# A nanobody against a Flavobacterium GLPGLI family protein

The target is a GLPGLI family protein from Flavobacterium: MYFIISILFSIFNLNSQSEEKTYFGRSHNYSAIYSYSVAEIHISSDSTMTRYDYRLPNKREWKNYKNYEAKKEVEIISKKGKYYSLINPVNHLENEMHCVKITDSRLTYYYKAPDGSFIKGFTFKRK

Starting nanobody, numbered sequentially rather than by an antibody scheme: QLQLVESGGGLVQAGGSLRLSCTASGSTYDMGWFRQGPGKEREFVAYIYWDDTSTYYADSVKGRFTISRDNAKNTLYLQMNSLKSEDTAVYYCAARFQVDLWFTVVWGKGTRVTVSS

Predicted structure:
């Protein structure tokens, strides 16, 4: 457990000096007890994507989203052309559902259709 | 057998409502709705993470469509309100399943929605 955490920590320290980018998104959840969501996505040196999902009781709280607990997910990213594949850091399996396109101003999810095409999904904006 | 079966499509008047369902043959992780209109490429509609609270929508459907899921029934829903002729399409469900040691993506065969003026 902590050997893997130690490796990830070393990678973050080596790469975090000049290349960290943060992207932001918000969405309404009409039928949930937590009726609003805020997500932050941190890209470190084009190698790691960390996503924090904050669940809020309502839209009015969106500016206070950091007062709420976040669900954290970490993925390894690997650039393949204009897209980044998402790789689970524990089992090293590539996510077959979607990948991301990352620019300085935007992070966009793309879904992989059965015919091999990419379907544009939700876009997060540079924070 | 890994399977997703969409239902609830049909003919509806503009301004009307329709609820689509997608029943999975087993437990799924994240799921989404996509659609393909006449002469168009398949497009993203809405997506829901396995935690049931992180949902995202295409700009063209925000405020009109609601994605939700019931994990006890292995069912994904799309509530479509204030329907427009531009919403006419075959609607597809997609999901990630875990099979033993790996994940795989399954797509449904689709359900047709026609919005008449």
């Amino acid at each position: 457990m902590y050997f893997i955490i130690s490796i990830l920590f070393s990678i973050f320290n080596l790469n975090s000096q000049s290349e960290e980018k943060t992207y932001f998104g918000r969405s309404h959840n009409y039928s949930a007890i937590y009726s609003y969501s805020v997500a932050e996505i941190h890209i470190s040196s084009d190698s790691t994507m960390t996503r924090y999902d904050y669940r809020l009781p309502n839209k009015r709280e969106w500016k206070n989203y950091k007062n709420y607990e976040a669900k954290k997910e970490v993925e390894i990213i690997s650039k393949k052309g204009k897209y980044y594949s998402l790789i689970n850091p524990v089992n090293h399996l590539e996510n077959e559902m979607h990948c991301v396109k990352i620019t300085d101003s935007r992070l966009t999810y793309y879904y992989k259709a059965p015919d091999g095409s990419f379907i544009k999904g939700f876009t997060f904006k540079r924070k | 057998q890994l399977q997703l079966v969409e239902s609830g499509g049909g003919l509806v008047q503009a301004g009307g409502s329709l609820r689509l369902s997608c029943t999975a043959s087993g437990s799924t992780y994240d799921m989404g709705w996509f659609r393909q209109g006449p002469g168009k490429e398949r497009e993203f509609v809405a997506y829901i993470y396995w935690d049931d609270t992180s949902t995202y929508y295409a700009d063209s459907v925000k405020g009109r469509f609601t994605i939700s899921r019931d994990n006890a029934k292995n069912t994904l829903y799309l509530q479509m309100n204030s329907l427009k002729s531009e919403d006419t399409a075959v609607y597809y469900c997609a999901a990630r399943f875990q099979v033993d040691l790996w994940f795989t993506v399954v797509w449904g065969k689709g359900t047709r929605v026609t919005v008449s003026s």

All structures and binding effects here are computational predictions, not experimental measurements.

## Trial 1: Y56L and R96L

With Y56L and R96L, the nanobody is expected to be a far weaker binder than the start. Its Tyr56 originally lies against target Ser27, Arg51, Phe122 and Phe124 and hydrogen-bonds to Arg51, while its Arg96 meets target Asn95 and Met97. Leucines lack their reach and polar groups, but the variant cannot be placed reliably, and neither edit can be blamed alone.

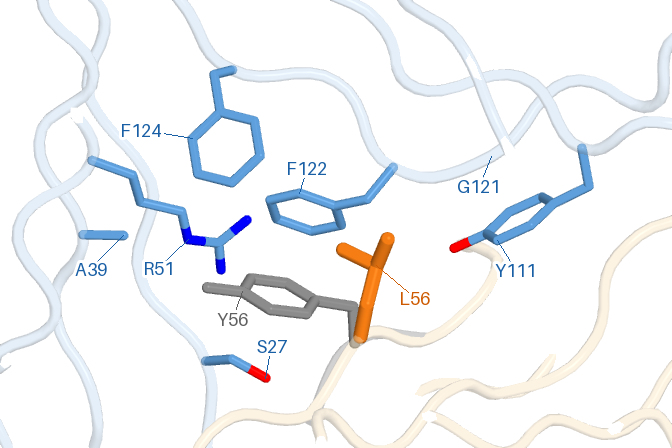
Y56L overlaid on the earlier pose, with the old side chain gray, the new one orange, and target residues including Arg51, Phe122 and Phe124 blue. Here and below, any dashes link polar atoms that lie close in one sampled model; the discussion ignores those that don't recur across predictions.

## Trial 2: A95L

A95L underperforms the start in silico by a wide margin. Binder Ala95 only grazes target Met97, and the variant has no dependable binding geometry. There may be too little room for leucine.

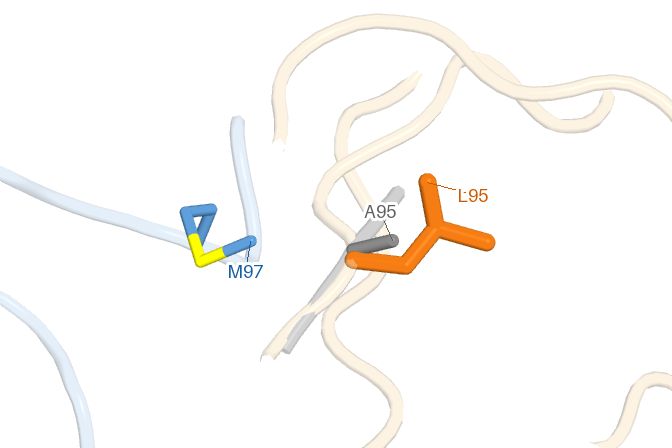
A95L overlaid on the earlier pose, beside target Met97.

## Trial 3: Y49N

Y49N is about level with the start by the score and is not kept. Binder Tyr49 rests on target Arg51 and hydrogen-bonds to it, whereas asparagine merely brushes target Lys71. Binder Arg96 also loses target Asn95. These contacts appear dispensable in this setting.

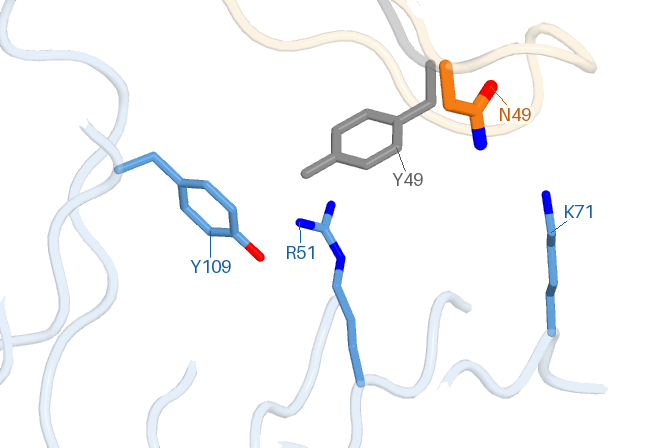
Y49N with target Arg51, Lys71 and Tyr109.

## Trial 4: T53L

By the score, T53L is inferior to the start. The backbone of binder Thr53 hydrogen-bonds to target Asn29 and Ser37; leucine loses both bonds and only skims target Asn29 and Arg55. A larger side chain may displace the backbone from its partners.

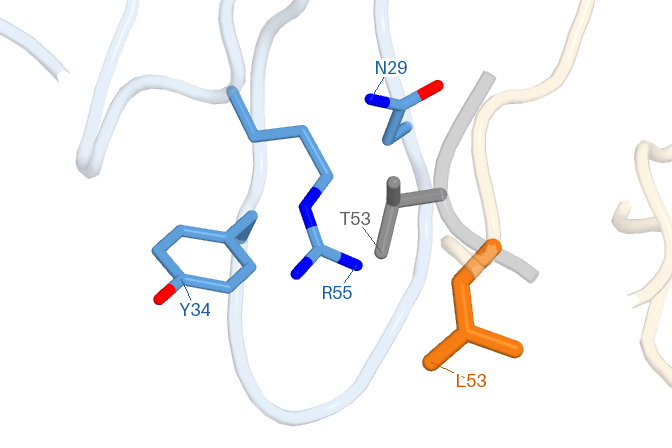
T53L with target Asn29, Tyr34 and Arg55.

## Trial 5: T104I

T104I outperforms the start in silico and becomes the best design so far. Binder Thr104 hardly reaches target Glu96, isoleucine makes no lasting target contact, and binder Arg96 loses target Asn95. The contacts do not explain the gain.

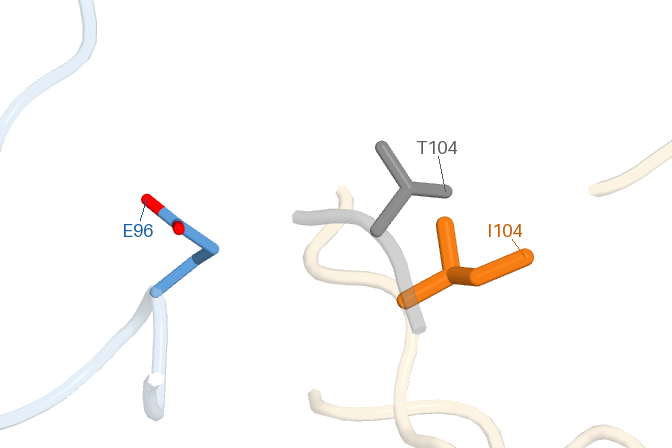
T104I with target Glu96.

## Trial 6: S54Q

Adding S54Q gives a variant far inferior by the score to the best design so far. Binder Ser54 hydrogen-bonds to target Asp53, while glutamine touches that residue without the bond. The short hydroxyl probably sits at a distance from the carboxylate that a longer amide cannot match.

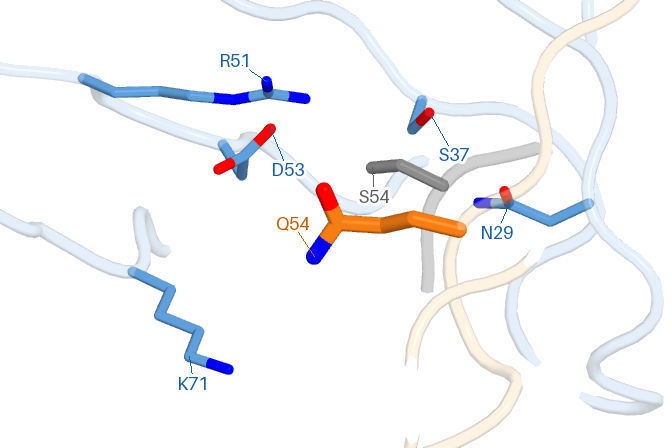
S54Q with target Asp53 and its neighbors, including Ser37 and Arg51.

## Trial 7: T28V and W102S

The variant with T28V and W102S is expected to be a stronger binder than the best design so far, and both edits join T104I. Binder position 28 has no persistent target contact as threonine or valine. Binder Trp102 leans on target Leu93, which serine scarcely reaches, and binder Arg96 regains target Asn95. Removing the bulky ring may let the loop settle differently, but the two edits' contributions cannot be separated.

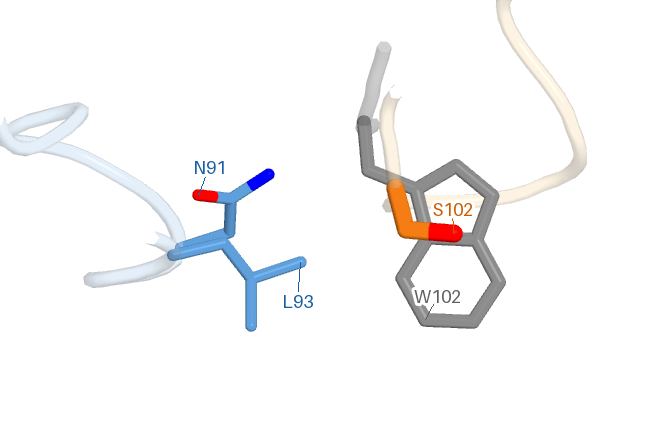
W102S with target Asn91 and Leu93.

## Trial 8: W50R

W50R is superior by the score to the best design so far and is carried forward. Binder Trp50 simply lies against target Lys71. Arginine keeps that contact, hydrogen-bonds to the lysine's backbone and forms salt bridges with target Asp53 and Glu73. Pairing with two carboxylates plausibly outweighs repulsion from the nearby lysine.

Elsewhere, binder Thr53 gains contact with target Asp53, binder Arg96 trades target Asn95 for His98, and binder Thr66 leaves target Tyr30.

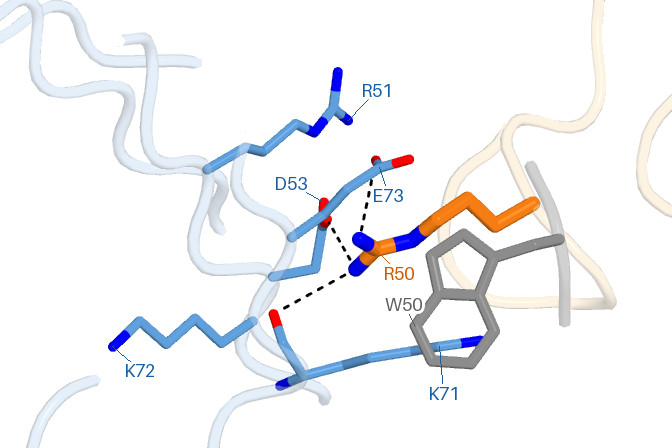
W50R with target Asp53, Lys71 and Glu73.

## Trial 9: I48M

In silico, I48M roughly matches the best design so far and is not adopted. Binder Ile48 touches target Tyr30, whereas methionine finds no steady partner. Binder Tyr57 and Thr66 meet that ring as binder Ser68 leaves it, and binder Arg50 loses its bond to the target backbone. The gains and losses may cancel.

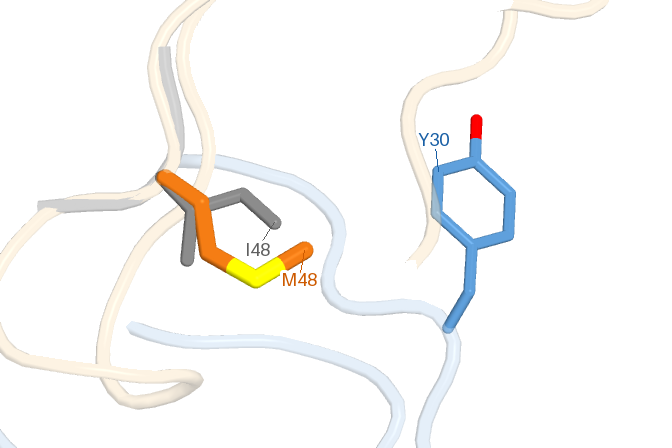
I48M with target Tyr30.

## Trial 10: Y29W and D30F

Together, Y29W and D30F greatly underperform the best design so far in silico. Binder Tyr29 and Asp30 make only glancing contact with target Lys71 and His98, respectively. The larger rings might disturb the binder's loop, but without a trustworthy model of the complex the cause remains open.

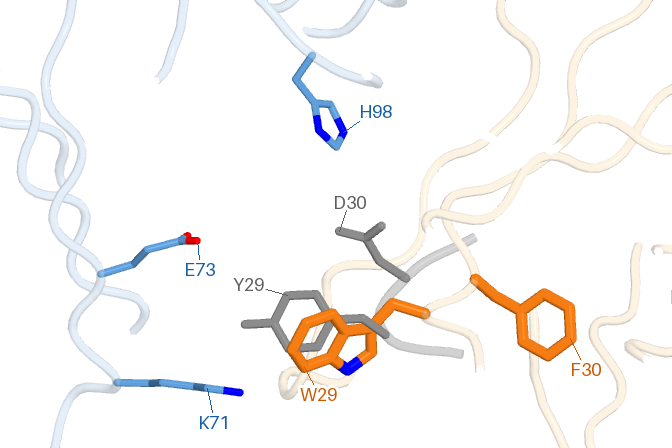
Y29W and D30F overlaid on the earlier pose, with target Lys71, Glu73 and His98.

## Trial 11: Y49R and R96F

Y49R with R96F is expected to give a much weaker binder than the best design so far. By now, binder Tyr49 nestles against target Arg51, His98 and Tyr109 and hydrogen-bonds to target Glu73, while binder Arg96 lies along target Met97 and His98. The new arginine could be repelled by target Arg51, or the rigid phenylalanine could fit poorly. The variant's placement is too uncertain to decide.

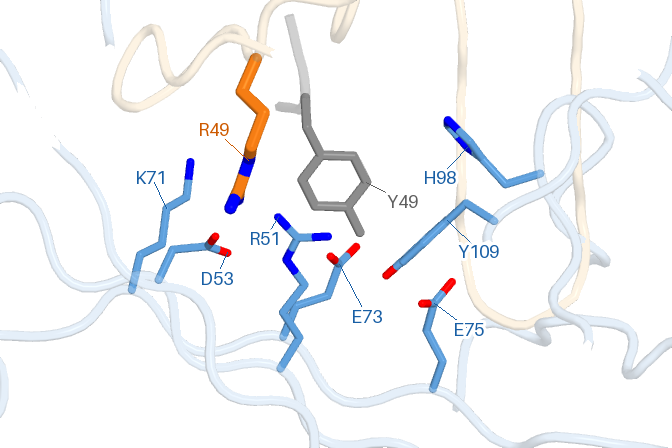
Y49R overlaid on the earlier pose, with target Arg51, Glu73, His98 and Tyr109.

## Trial 12: D30Q and Y47V

The combination of D30Q and Y47V is far inferior by the score to the best design so far. Binder Gln30 reaches target Met97, but where binder Tyr47 presses against target His98 and Tyr111, valine only grazes Tyr111. Binder Tyr49 and Arg50 lose packing against target His98 and Glu73, respectively, and binder Tyr56 loses its bond to target Arg51. Losing the ring may loosen this region, although D30Q could contribute.

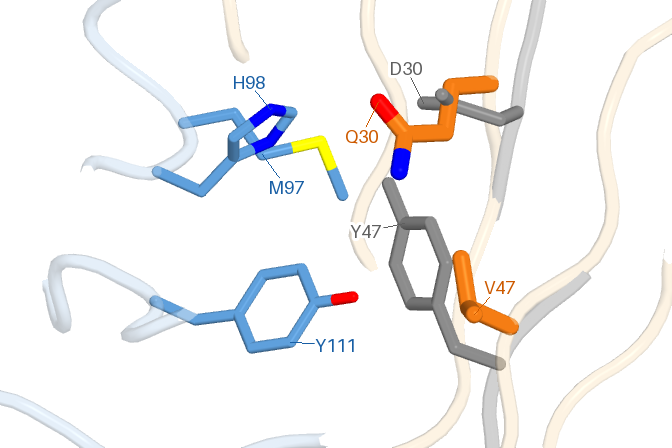
Y47V and D30Q with target Met97, His98 and Tyr111.

## Trial 13: Y47V and T53Y

Paired with T53Y, Y47V heavily underperforms the best design so far in silico. Binder Val47 again retains little contact. Binder Tyr53 spreads across target Asp53, Arg55 and Lys71 but gives up the backbone bond to target Asn29.

Binder Tyr49 switches its hydrogen bond from target Glu73 to Tyr111, binder Tyr56 loses its bond to target Arg51, and binder Arg96 leaves target His98. The added packing apparently cannot offset the combined disruption.

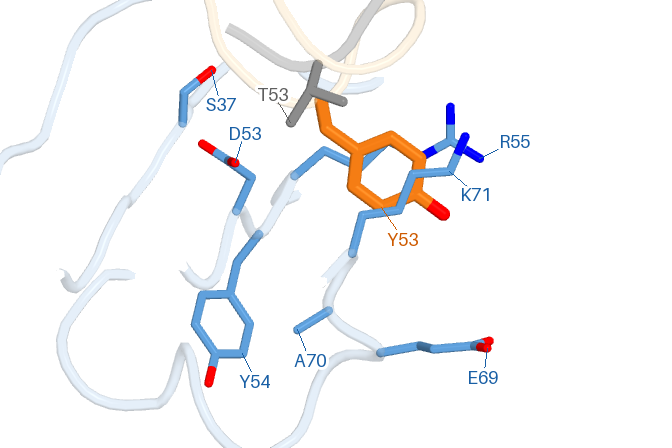
T53Y with target Asp53, Arg55 and Lys71.

## Trial 14: T53G and R96F

With T53G and R96F, a far weaker binder than the best design so far is expected. The edits replace binder Thr53, which engages target Asn29 and Asp53, and binder Arg96, which engages target Met97 and His98. No reliable arrangement emerges for the variant. Glycine may make its loop too flexible, but phenylalanine could equally be responsible.

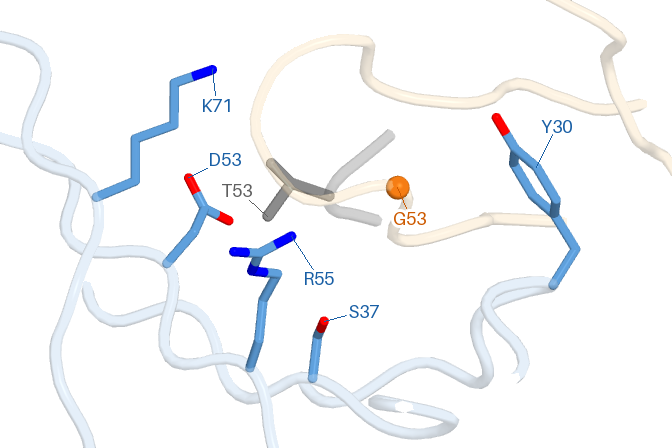
T53G overlaid on the earlier pose, with target Ser37, Asp53 and Arg55.

## Trial 15: Y47Q

By the score, Y47Q is far inferior to the best design so far. Binder Gln47 still touches target Tyr111 and adds a hydrogen bond to it, but loses tyrosine's contact with target His98. Binder Tyr49 also leaves that histidine, and binder Arg50 loses its salt bridge to target Asp53 and its bond to the backbone of target Lys71. This single edit suggests that the aromatic ring supports its neighbors' interactions as well as its own.

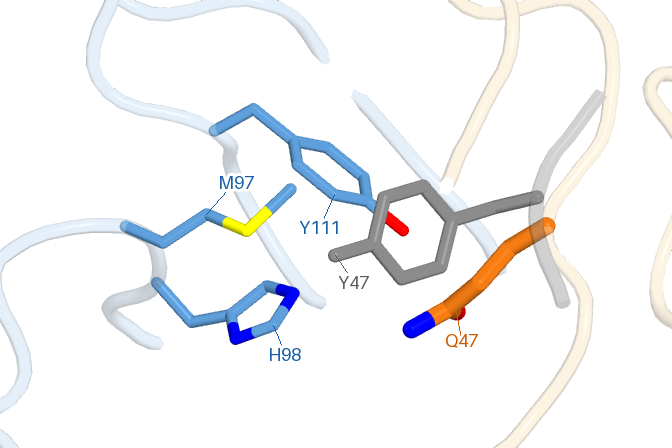
Y47Q with target Met97, His98 and Tyr111.

## The design with T28V, W50R, W102S and T104I

The overall best comes from trial 8 and is expected to be a far stronger binder than the start, with a confidently modelled interface.

Its sequence is: QLQLVESGGGLVQAGGSLRLSCTASGSVYDMGWFRQGPGKEREFVAYIYRDDTSTYYADSVKGRFTISRDNAKNTLYLQMNSLKSEDTAVYYCAARFQVDLSFIVVWGKGTRVTVSS

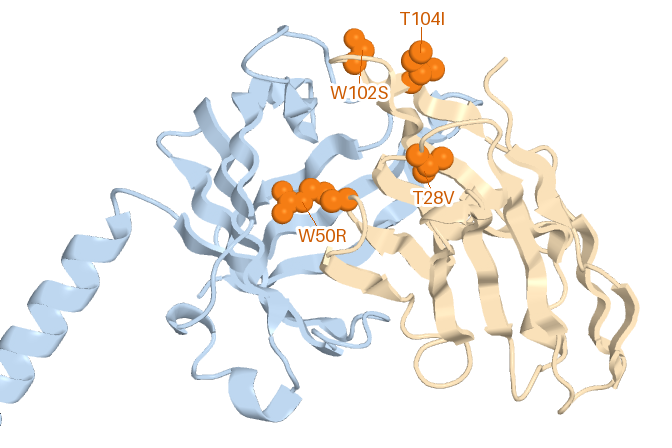
The whole final complex, with the target pale blue, the binder pale orange, and the side chains changed by T28V, W50R, W102S and T104I as orange spheres.

## What this target wants from a binder

The predictions favor aromatic packing beside a compact polar network. On the binder, Arg50 pairs with target Asp53 and Glu73, and small Ser54 hydrogen-bonds to that same aspartate. Binder Thr53 presents its backbone to target Asn29, and binder Tyr47 sets its ring against target His98 and Tyr111. Single edits support all four choices.

Binder Tyr56, against target Arg51, Phe122 and Phe124, and binder Arg96, against target Met97 and His98, also seem worth keeping, though they are changed only in paired edits. The binder's Phe34, Phe44 and Trp107 cover the target around Tyr111, Pro114 and Ile119, but remain untested. Binder positions 48 and 49 each tolerate a substitution, and position 102 needs no large ring, at least alongside Val28. Isoleucine is favored at 104 without steady target contact.

The predictions argue against added bulk at binder positions 53, 54 and 95, enlarging 29 and 30 together, and giving up the ring at 47, even for a new hydrogen bond.